Antibody variants against a peptidyl-prolyl cis-trans isomerase

The target was a peptidyl-prolyl cis-trans isomerase: MTVVTTESGLKYEDLTEGSGAEARAGQTVSVHYTGWLTDGQKFDSSKDRNDPFAFVLGGGMVIKGWDEGVQGMKVGGVRRLTIPPQLGYGARGAGGVIPPNATLVFEVELLDV

The starting antibody Fv had a heavy chain (HC) and a light chain (LC), each numbered sequentially: VH: QVQLQESGPGLVKPSETLSLTCTVSGFSGSFQFWHWVRQAPGKGLEWLGVIGANGNSYYNTPFTSRLTISVDTSKNQFSLKLSSVTAADTAVYYCARLSTASDHHWGQGTLVTVSS VL: EIVLTQSPDFQSVTPKEKVTITCRASQSVSKNLHWYQQKPDQSPKLLIKHATTLLSGIPSRFSGSGSGTDFTLTINSLEAEDAATYYCQQDYSLPITFGQGTKLEIK

Modelled complex:
């Protein structure tokens, strides 16, 4: 397993490589995710709610680190994303949940494309 | 379990701003898309816009100059403001969660009449 | 913007008949096409998601088919309670769009 750092500063690591269809920009994808702050505090998990999350990949409706980091995953795969603040919620944060200038860690499981 | 409820004035005067709030219950996640859809009496469904998980809003083209969608995560609420209304804006307004990974959830709808 | 065109706009039907409603997209939406039923003074109710998946609690007489640009909603044996307006909806790309609706009435 290899950690990749992209030009944007996104880091990702495939924890499980999927065997199904590949996620590409323009598709609606369905995922489970868990998110942490760098101190290990979990701030959200769709698994805890049993509520998969769907979004248009590359559509600018999720944080930039997700729009970049989910591309190229295959269904059944799990990818860890380490997202610097400029690719997350930046200096603003997300009221009461994500502090300003936070680096975020996600594990994303691709469920469907 | 997820429930959405629209609230706001049912009558708005021409040229004023239509303002609605959607209150969400039974949902506690950080990531969701919240939509507004309307339906003029006897007409079809018209998508107005969405606010995304990153806080950005996307508006249907006819509304880009008049529509604002915002979210207050501390109150689990999102809102719609439509400025400079006319009689053509009379409709039932729905808030909705339109996720393809799970069931879709719609509010009951609230009729807003634009009249002098 | 992806335009969804339904056919027919209106149909008056006899109970027990098979009803077919079509939805054509102006460009491919893959399987990101959903069908709603709406009765007077009610919110839209999702019947079928992703072109073919019947939602829990929806009668098996409803079915959906298609992918890409051409989609069909079928009611195999119409019941009186199926009198409603039906909409297709795509969420393949923003803006989300709906078909213009198909109104079914009972003869």
């Amino acid at each position: 397993m290899t950690v990749v750092t992209t030009e944007s500063g996104l880091k990702y690591e495939d924890l499980t490589e999927g065997s199904g269809a590949e996620a590409r920009a323009g598709q609606t994808v369905s995922v489970h995710y868990t998110g942490w702050l760098t101190d290990g505090q979990k701030f959200d998990s769709s698994k805890d709610r049993n509520d998969p999350f769907a979004f248009v990949l590359g559509g600018g409706m999720v944080i930039k680190g997700w729009d970049e980091g989910v591309q190229g995953m295959k269904v059944g795969g799990v990818r860890r994303l380490t997202i610097p603040p400029q690719l997350g919620y930046g200096a603003r944060g997300a009221g009461g949940v994500i502090p300003p200038n936070a680096t975020l860690v996600f594990e994303v499981e691709l469920l469907d494309v | 379990q997820v429930q959405l409820q629209e609230s706001g004035p049912g009558l708005v005067k021409p040229s004023e701003t239509l303002s609605l709030t959607c209150t969400v219950s039974g949902f506690s996640g950080s990531f969701q898309f919240w939509h507004w859809v309307r339906q003029a009496p006897g007409k079809g469904l018209e998508w107005l816009g969405v606010i995304g998980a990153n806080g950005n809003s996307y508006y249907n083209t006819p509304f880009t100059s008049r529509l604002t969608i915002s979210v207050d995560t501390s109150k689990n609420q999102f809102s719609l403001k439509l400025s400079s209304v006319t009689a053509a804006d009379t409709a039932v307004y729905y808030c909705a969660r339109l996720s393809t990974a799970s069931d879709h959830h719609w509010g009951q709808g609230t009729l807003v009449t634009v009249s002098s | 913007e992806i335009v969804l065109t339904q056919s027919p706009d209106f149909q008056s039907v006899t109970p027990k008949e098979k009803v077919t409603i079509t939805c054509r997209a102006s460009q491919s939406v893959s399987k990101n096409l959903h069908w709603y039923q709406q009765k007077p003074d009610q919110s839209p109710k999702l019947l079928i998601k992703h072109a073919t998946t019947l939602l829990s609690g929806i009668p098996s007489r409803f079915s959906g088919s298609g992918s890409g640009t051409d989609f069909t909603l079928t009611i195999n044996s119409l019941e009186a309670e199926d009198a409603a307006t039906y909409y297709c909806q795509q969420d393949y790309s923003l803006p989300i769009t709906f078909g213009q609706g198909t109104k079914l009435e009972i003869k």

All structures and binding effects described here were computed, and none was tested in an experiment.

The first variant made the replacement HC N54L in CDR-H2, and predicted binding was much weaker than for the starting design. The asparagine had rested against target V62 and hydrogen-bonded to its backbone. A leucine side chain cannot form that bond, which may be why the variant had no reliable modelled position on the target.

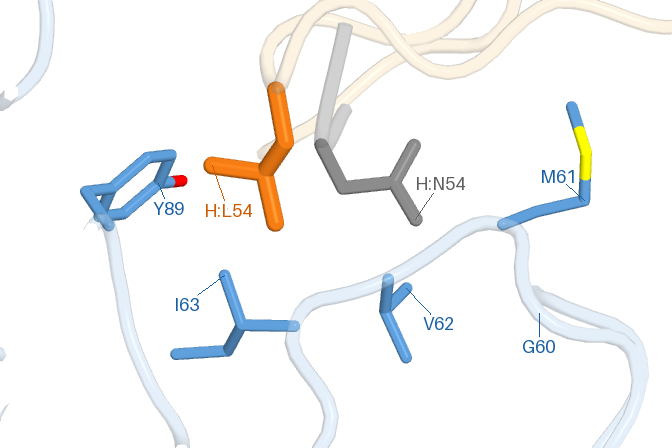
HC N54L is overlaid on the earlier pose near target M61 and V62, with the old side chain gray, the new one orange and target residues blue. Each close-up shows one of several predicted models, with close polar atoms joined by dashes; the description keeps to bonds found in a majority of the models.

HC S28D, in CDR-H1, was predicted to be harmful. The serine had made no lasting contact with the target, and the variant's placement was uncertain, so the contacts did not explain the loss.

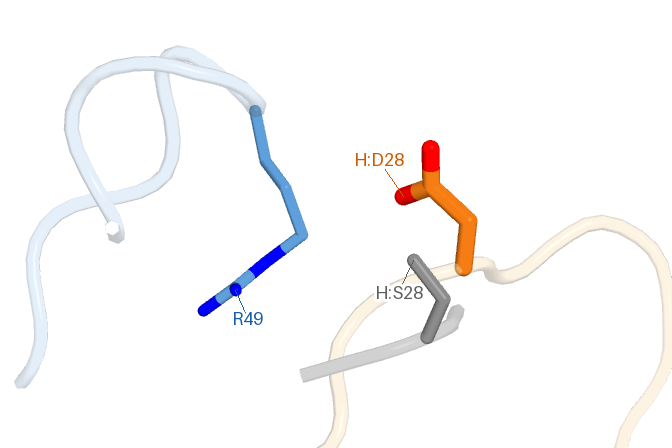
HC S28D is overlaid on the earlier pose beside target R49.

With HC R97I in CDR-H3, the modelled interaction got weaker. The arginine had formed a salt bridge with target D51, which uncharged isoleucine cannot do. That was the likely cost, although the new complex could not be modelled with confidence.

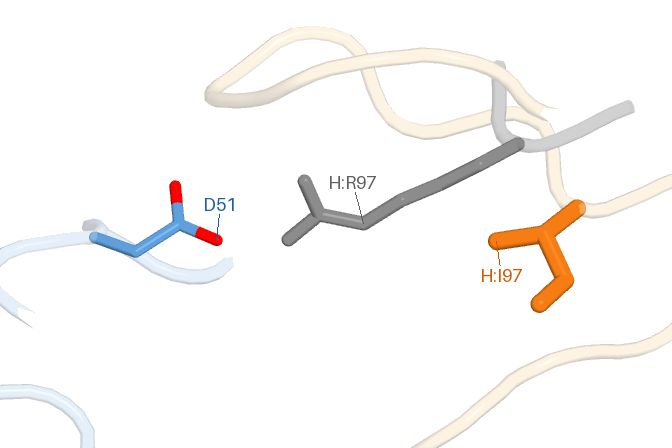
HC R97I is shown with target D51.

The pair HC F31P and HC G52Y was strongly disfavored by the calculation. HC F31 had nestled among target Y33, F53, W66 and F106, while HC G52 had only grazed target M61. Proline may have emptied the aromatic pocket, or tyrosine may have crowded CDR-H2, but there was no dependable structure and neither was tried alone.

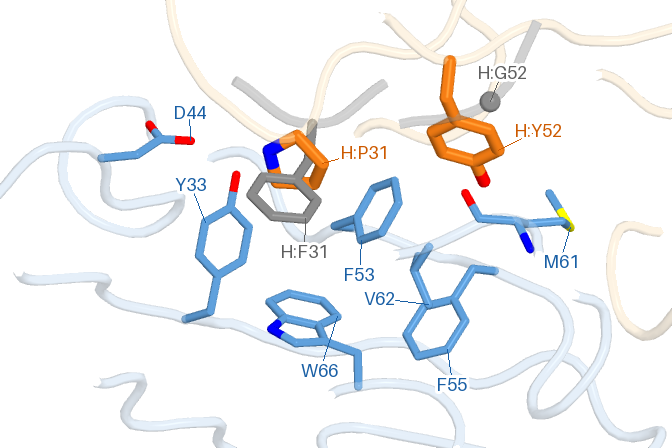
HC F31P and HC G52Y are shown with target Y33, F53, M61 and W66.

Combining HC F27Y and HC G29L in CDR-H1 was computed to be unfavorable. HC F27 had lain against target R49, and HC G29 had brushed target D44 and R49. Both replacements added bulk, but the resulting pose was too uncertain to show what either did.

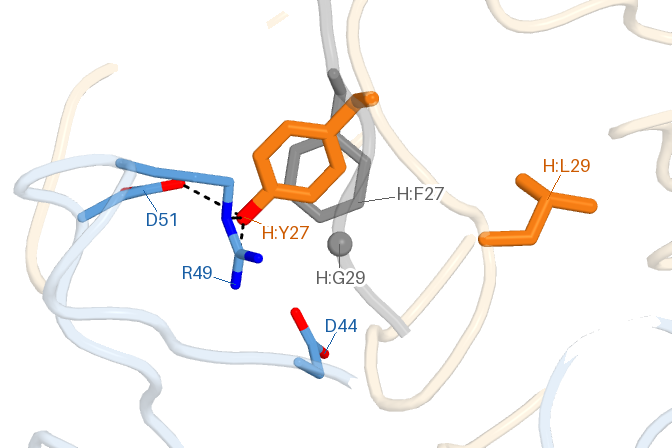
HC F27Y and HC G29L appear with target D44, R49 and D51.

HC G29A together with LC L94R left predicted binding about the same. In CDR-L3, the arginine leaned on target M61, which leucine had scarcely reached, and hydrogen-bonded to the backbone of target G59. The alanine found no steady partner, while nearby HC S30 lost some contact with target D44 and HC F31 traded target Y33 for I98. Gains and losses may have cancelled, and the starting design remained the current lead.

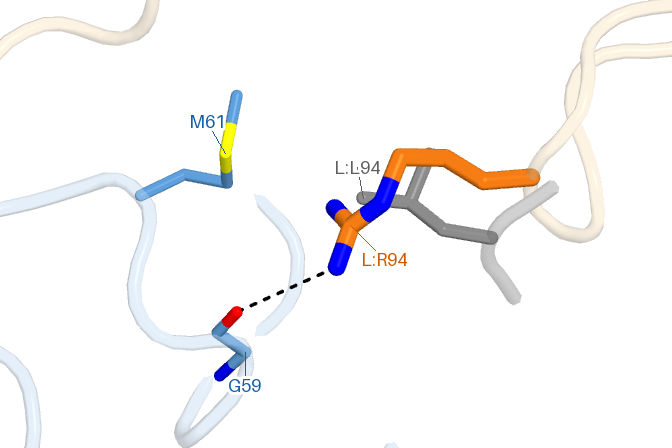
LC L94R is shown with target G59 and M61.

LC N32H, in CDR-L1, was predicted to be helpful. The asparagine had hardly met target T28, whereas histidine settled against it, and HC A101 gained contact with target A54. The larger, flat ring probably filled this space better. This variant became the current lead.

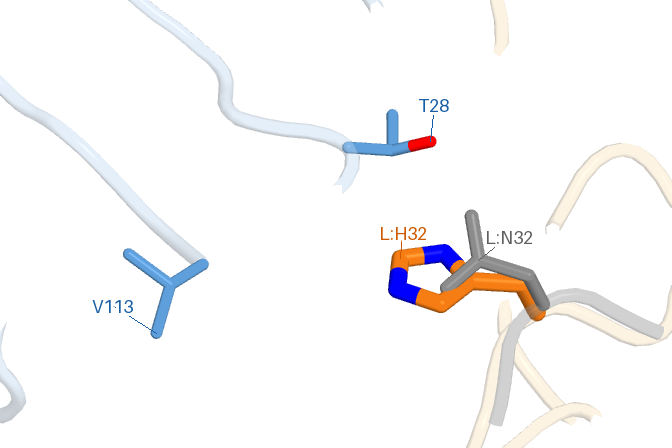
LC N32H is shown with target T28 and V113.

Adding HC S57T and HC S99N made predicted binding much stronger. HC position 57 only skimmed target M61 both before and after. In CDR-H3, the serine's faint contact with target P52 and A54 gave way to hydrogen bonds from asparagine to the backbone of both, and the backbone of LC Y92 gained a bond to target T28. The contacts pointed to the longer amide side chain, though the two replacements were not tested separately. Both were carried forward.

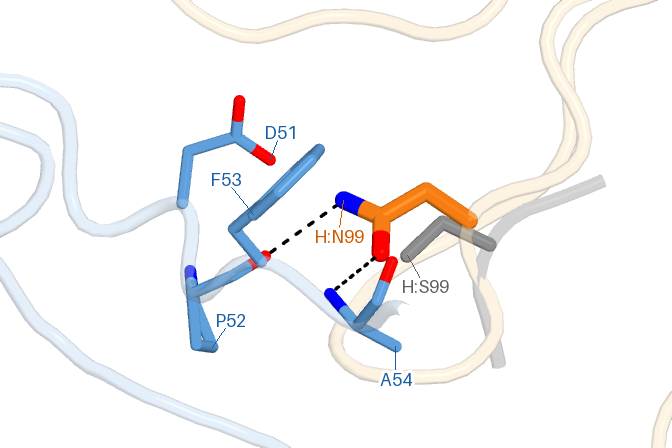
HC S99N appears beside target D51, P52, F53 and A54.

The modelled interaction got much weaker with HC A53F and HC S102L. Phenylalanine reached target A94 but lost the alanine's backbone-to-backbone hydrogen bond with target M61. Leucine lay against target D51 and P52, without the serine's hydrogen bond to that aspartate. HC N99 also lost its bond to target A54. The added nonpolar contact apparently could not repay these polar losses.

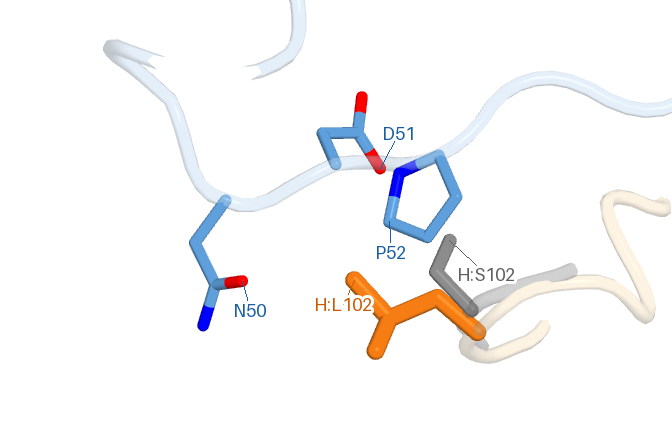
HC S102L is shown with target N50, D51 and P52.

HC N99M was computed to be highly unfavorable. Methionine made only glancing contact with target A54 and V56, and the hydrogen bonds to the backbone of target P52 and A54 disappeared. Considered alongside serine, this suggested that the position needed both reach and hydrogen bonding, which asparagine combined.

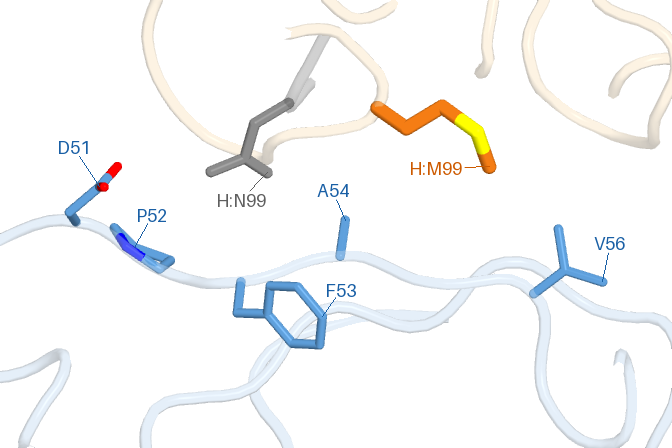
HC N99M is shown with target P52, A54 and V56.

At the neighboring position, HC T100R was disfavored by the calculation. Threonine had just brushed target A54, while arginine pressed against target A54 and T28 and hydrogen-bonded to the latter's backbone. However, HC S30, F31 and S102 lost contact with target F43, V62 and P52, respectively. Fitting the long side chain may have disturbed the rest of the interface.

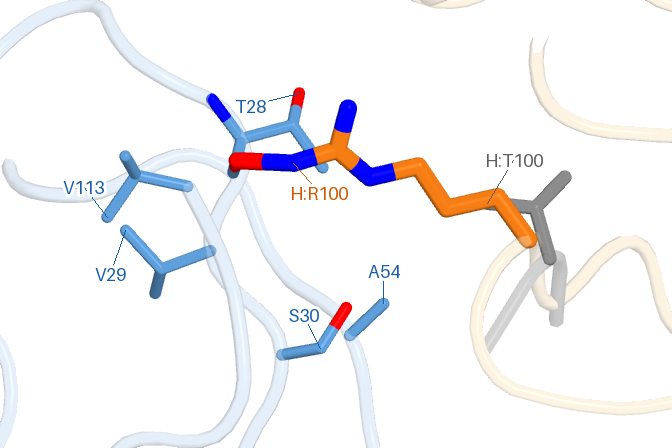
HC T100R appears with target T28, S30 and A54.

Predicted binding was stronger with HC F33I in CDR-H1. Isoleucine kept the ring's contacts with target F53, F55 and M61 but not V62, which HC N54 also stopped resting on. Meanwhile, HC V50 gained contact with target M61. A smaller, branched side chain may have fitted this hydrophobic patch more comfortably, and the replacement joined the current lead.

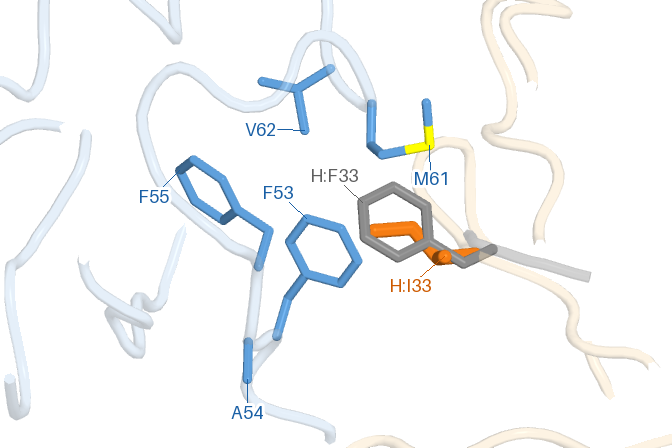
HC F33I is shown with target F53, F55, M61 and V62.

HC F27Q was predicted to be harmless but brought no gain, so it was not kept. Glutamine gave up the ring's contact with target R49 without finding another partner, and HC S102 eased away from target P52. Those contacts seemed to contribute little.

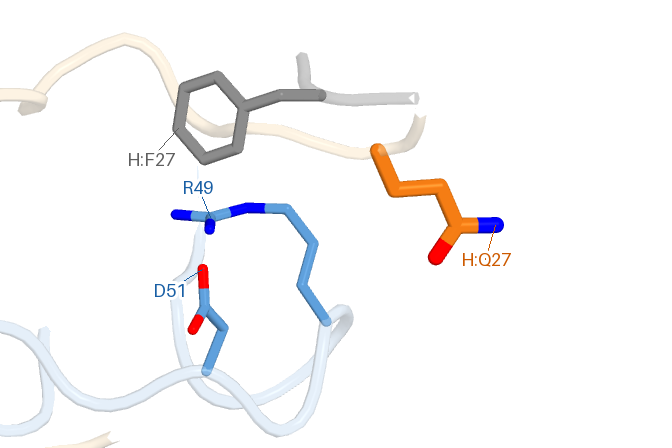
HC F27Q is shown with target R49 and D51.

With HC I33R, the modelled interaction became far weaker. Arginine still lay against target F53 and F55 and added a hydrogen bond to the backbone of target A54. Both it and HC V50 lost target M61, although HC A53 and N54 gained contact there. The likely problem was burying a charge in a patch that had accepted nonpolar phenylalanine and isoleucine.

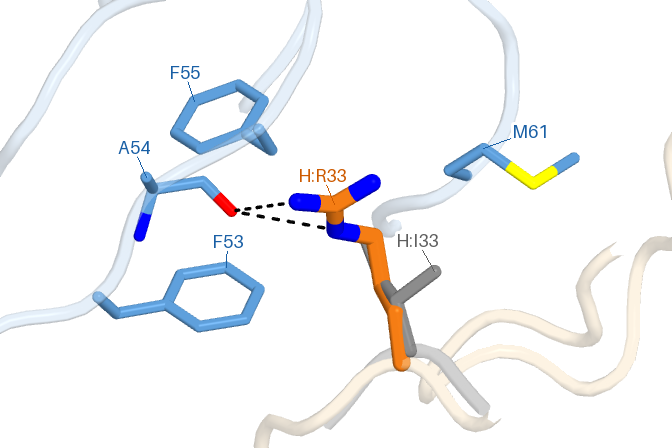
HC I33R appears with target F53, A54, F55 and M61.

LC Y92R, in CDR-L3, was computed to be neutral. Tyrosine had lightly touched target G26, Q27, T28 and V56. Arginine hydrogen-bonded to the backbone of target G26, rested on Q27 and bonded to T28 through its own backbone. The cost of ordering and desolvating a flexible, charged side chain may have offset these contacts, and the current lead kept its tyrosine.

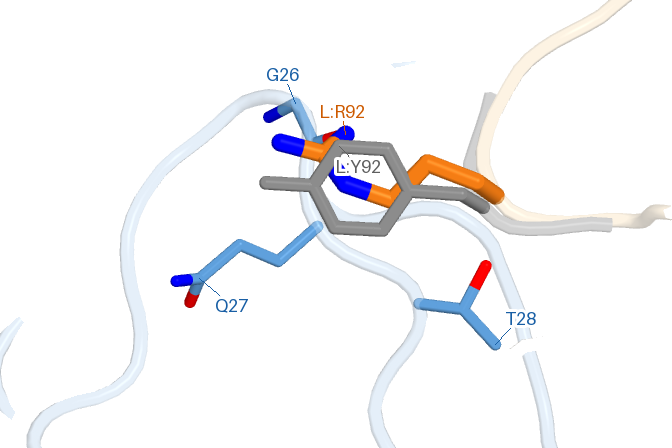
LC Y92R is shown with target G26, Q27 and T28.

HC G29I was favored by the calculation and was kept. Glycine had grazed target D44 and R49, and isoleucine made no steady contact, so the effect was probably indirect. HC F27 gained contact with target D51, and HC F31 with target F43 and D44, while HC S30 lost its hold on target D44. The loop may have rearranged. Alanine and leucine had been tried here only alongside other replacements and in an earlier design, so they offered no clean comparison.

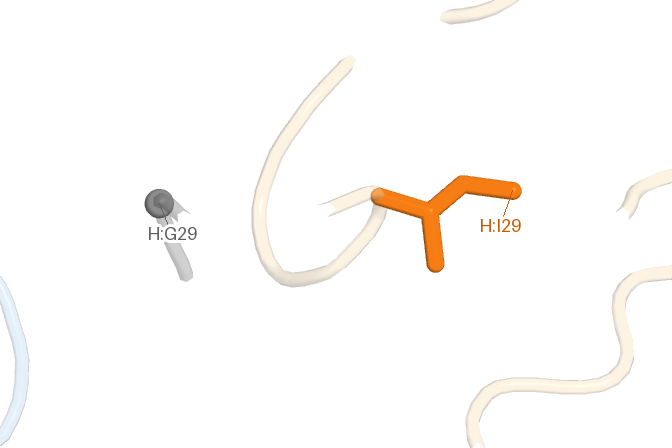
HC G29I is shown with the old binder overlaid on the new pose and no target residue near enough to draw.

That variant was the best overall, with much stronger predicted binding than the start and a confidently modelled interface. It carried HC G29I, F33I, S57T and S99N, along with LC N32H: VH: QVQLQESGPGLVKPSETLSLTCTVSGFSISFQIWHWVRQAPGKGLEWLGVIGANGNTYYNTPFTSRLTISVDTSKNQFSLKLSSVTAADTAVYYCARLNTASDHHWGQGTLVTVSS VL: EIVLTQSPDFQSVTPKEKVTITCRASQSVSKHLHWYQQKPDQSPKLLIKHATTLLSGIPSRFSGSGSGTDFTLTINSLEAEDAATYYCQQDYSLPITFGQGTKLEIK

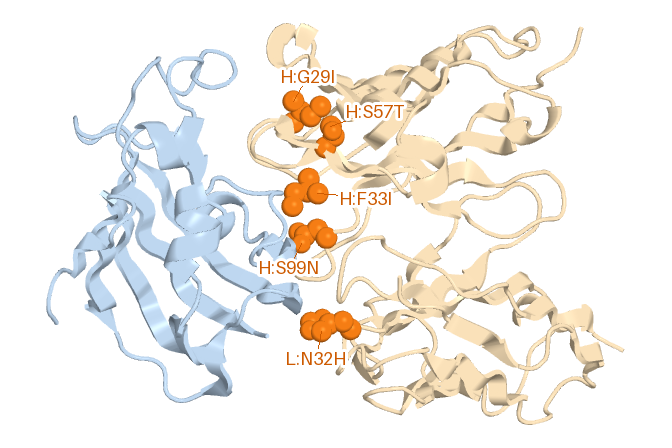
The whole final complex shows the target in pale blue, the binder in pale orange and the side chains that differ from the start as orange spheres.

The predictions favored a binder with hydrophobic contacts supported by well-placed polar ones. The nonpolar part came from an aromatic ring at HC 31, finally lying among target F43, Y89, V97 and I98, and isoleucine at HC 33 against target F53 and F55. The polar part came from asparagines at HC 54 and 99 that bonded to the target's backbone, and arginine at HC 97 paired with target D51. Histidine was preferred at LC 32 against target T28, as was isoleucine at HC 29, whereas HC 27 and LC 92 each tolerated a change.

The calculations argued against nonpolar replacements at HC 54, 97 and 99, arginine at HC 33 or 100, and aspartate at HC 28. They also disfavored enlarging HC A53 and S102 together, pairing HC F31P with G52Y, and pairing HC F27Y with G29L. A new hydrogen bond did not by itself improve predicted binding, particularly when it brought a charge into the hydrophobic patch or cost contacts elsewhere.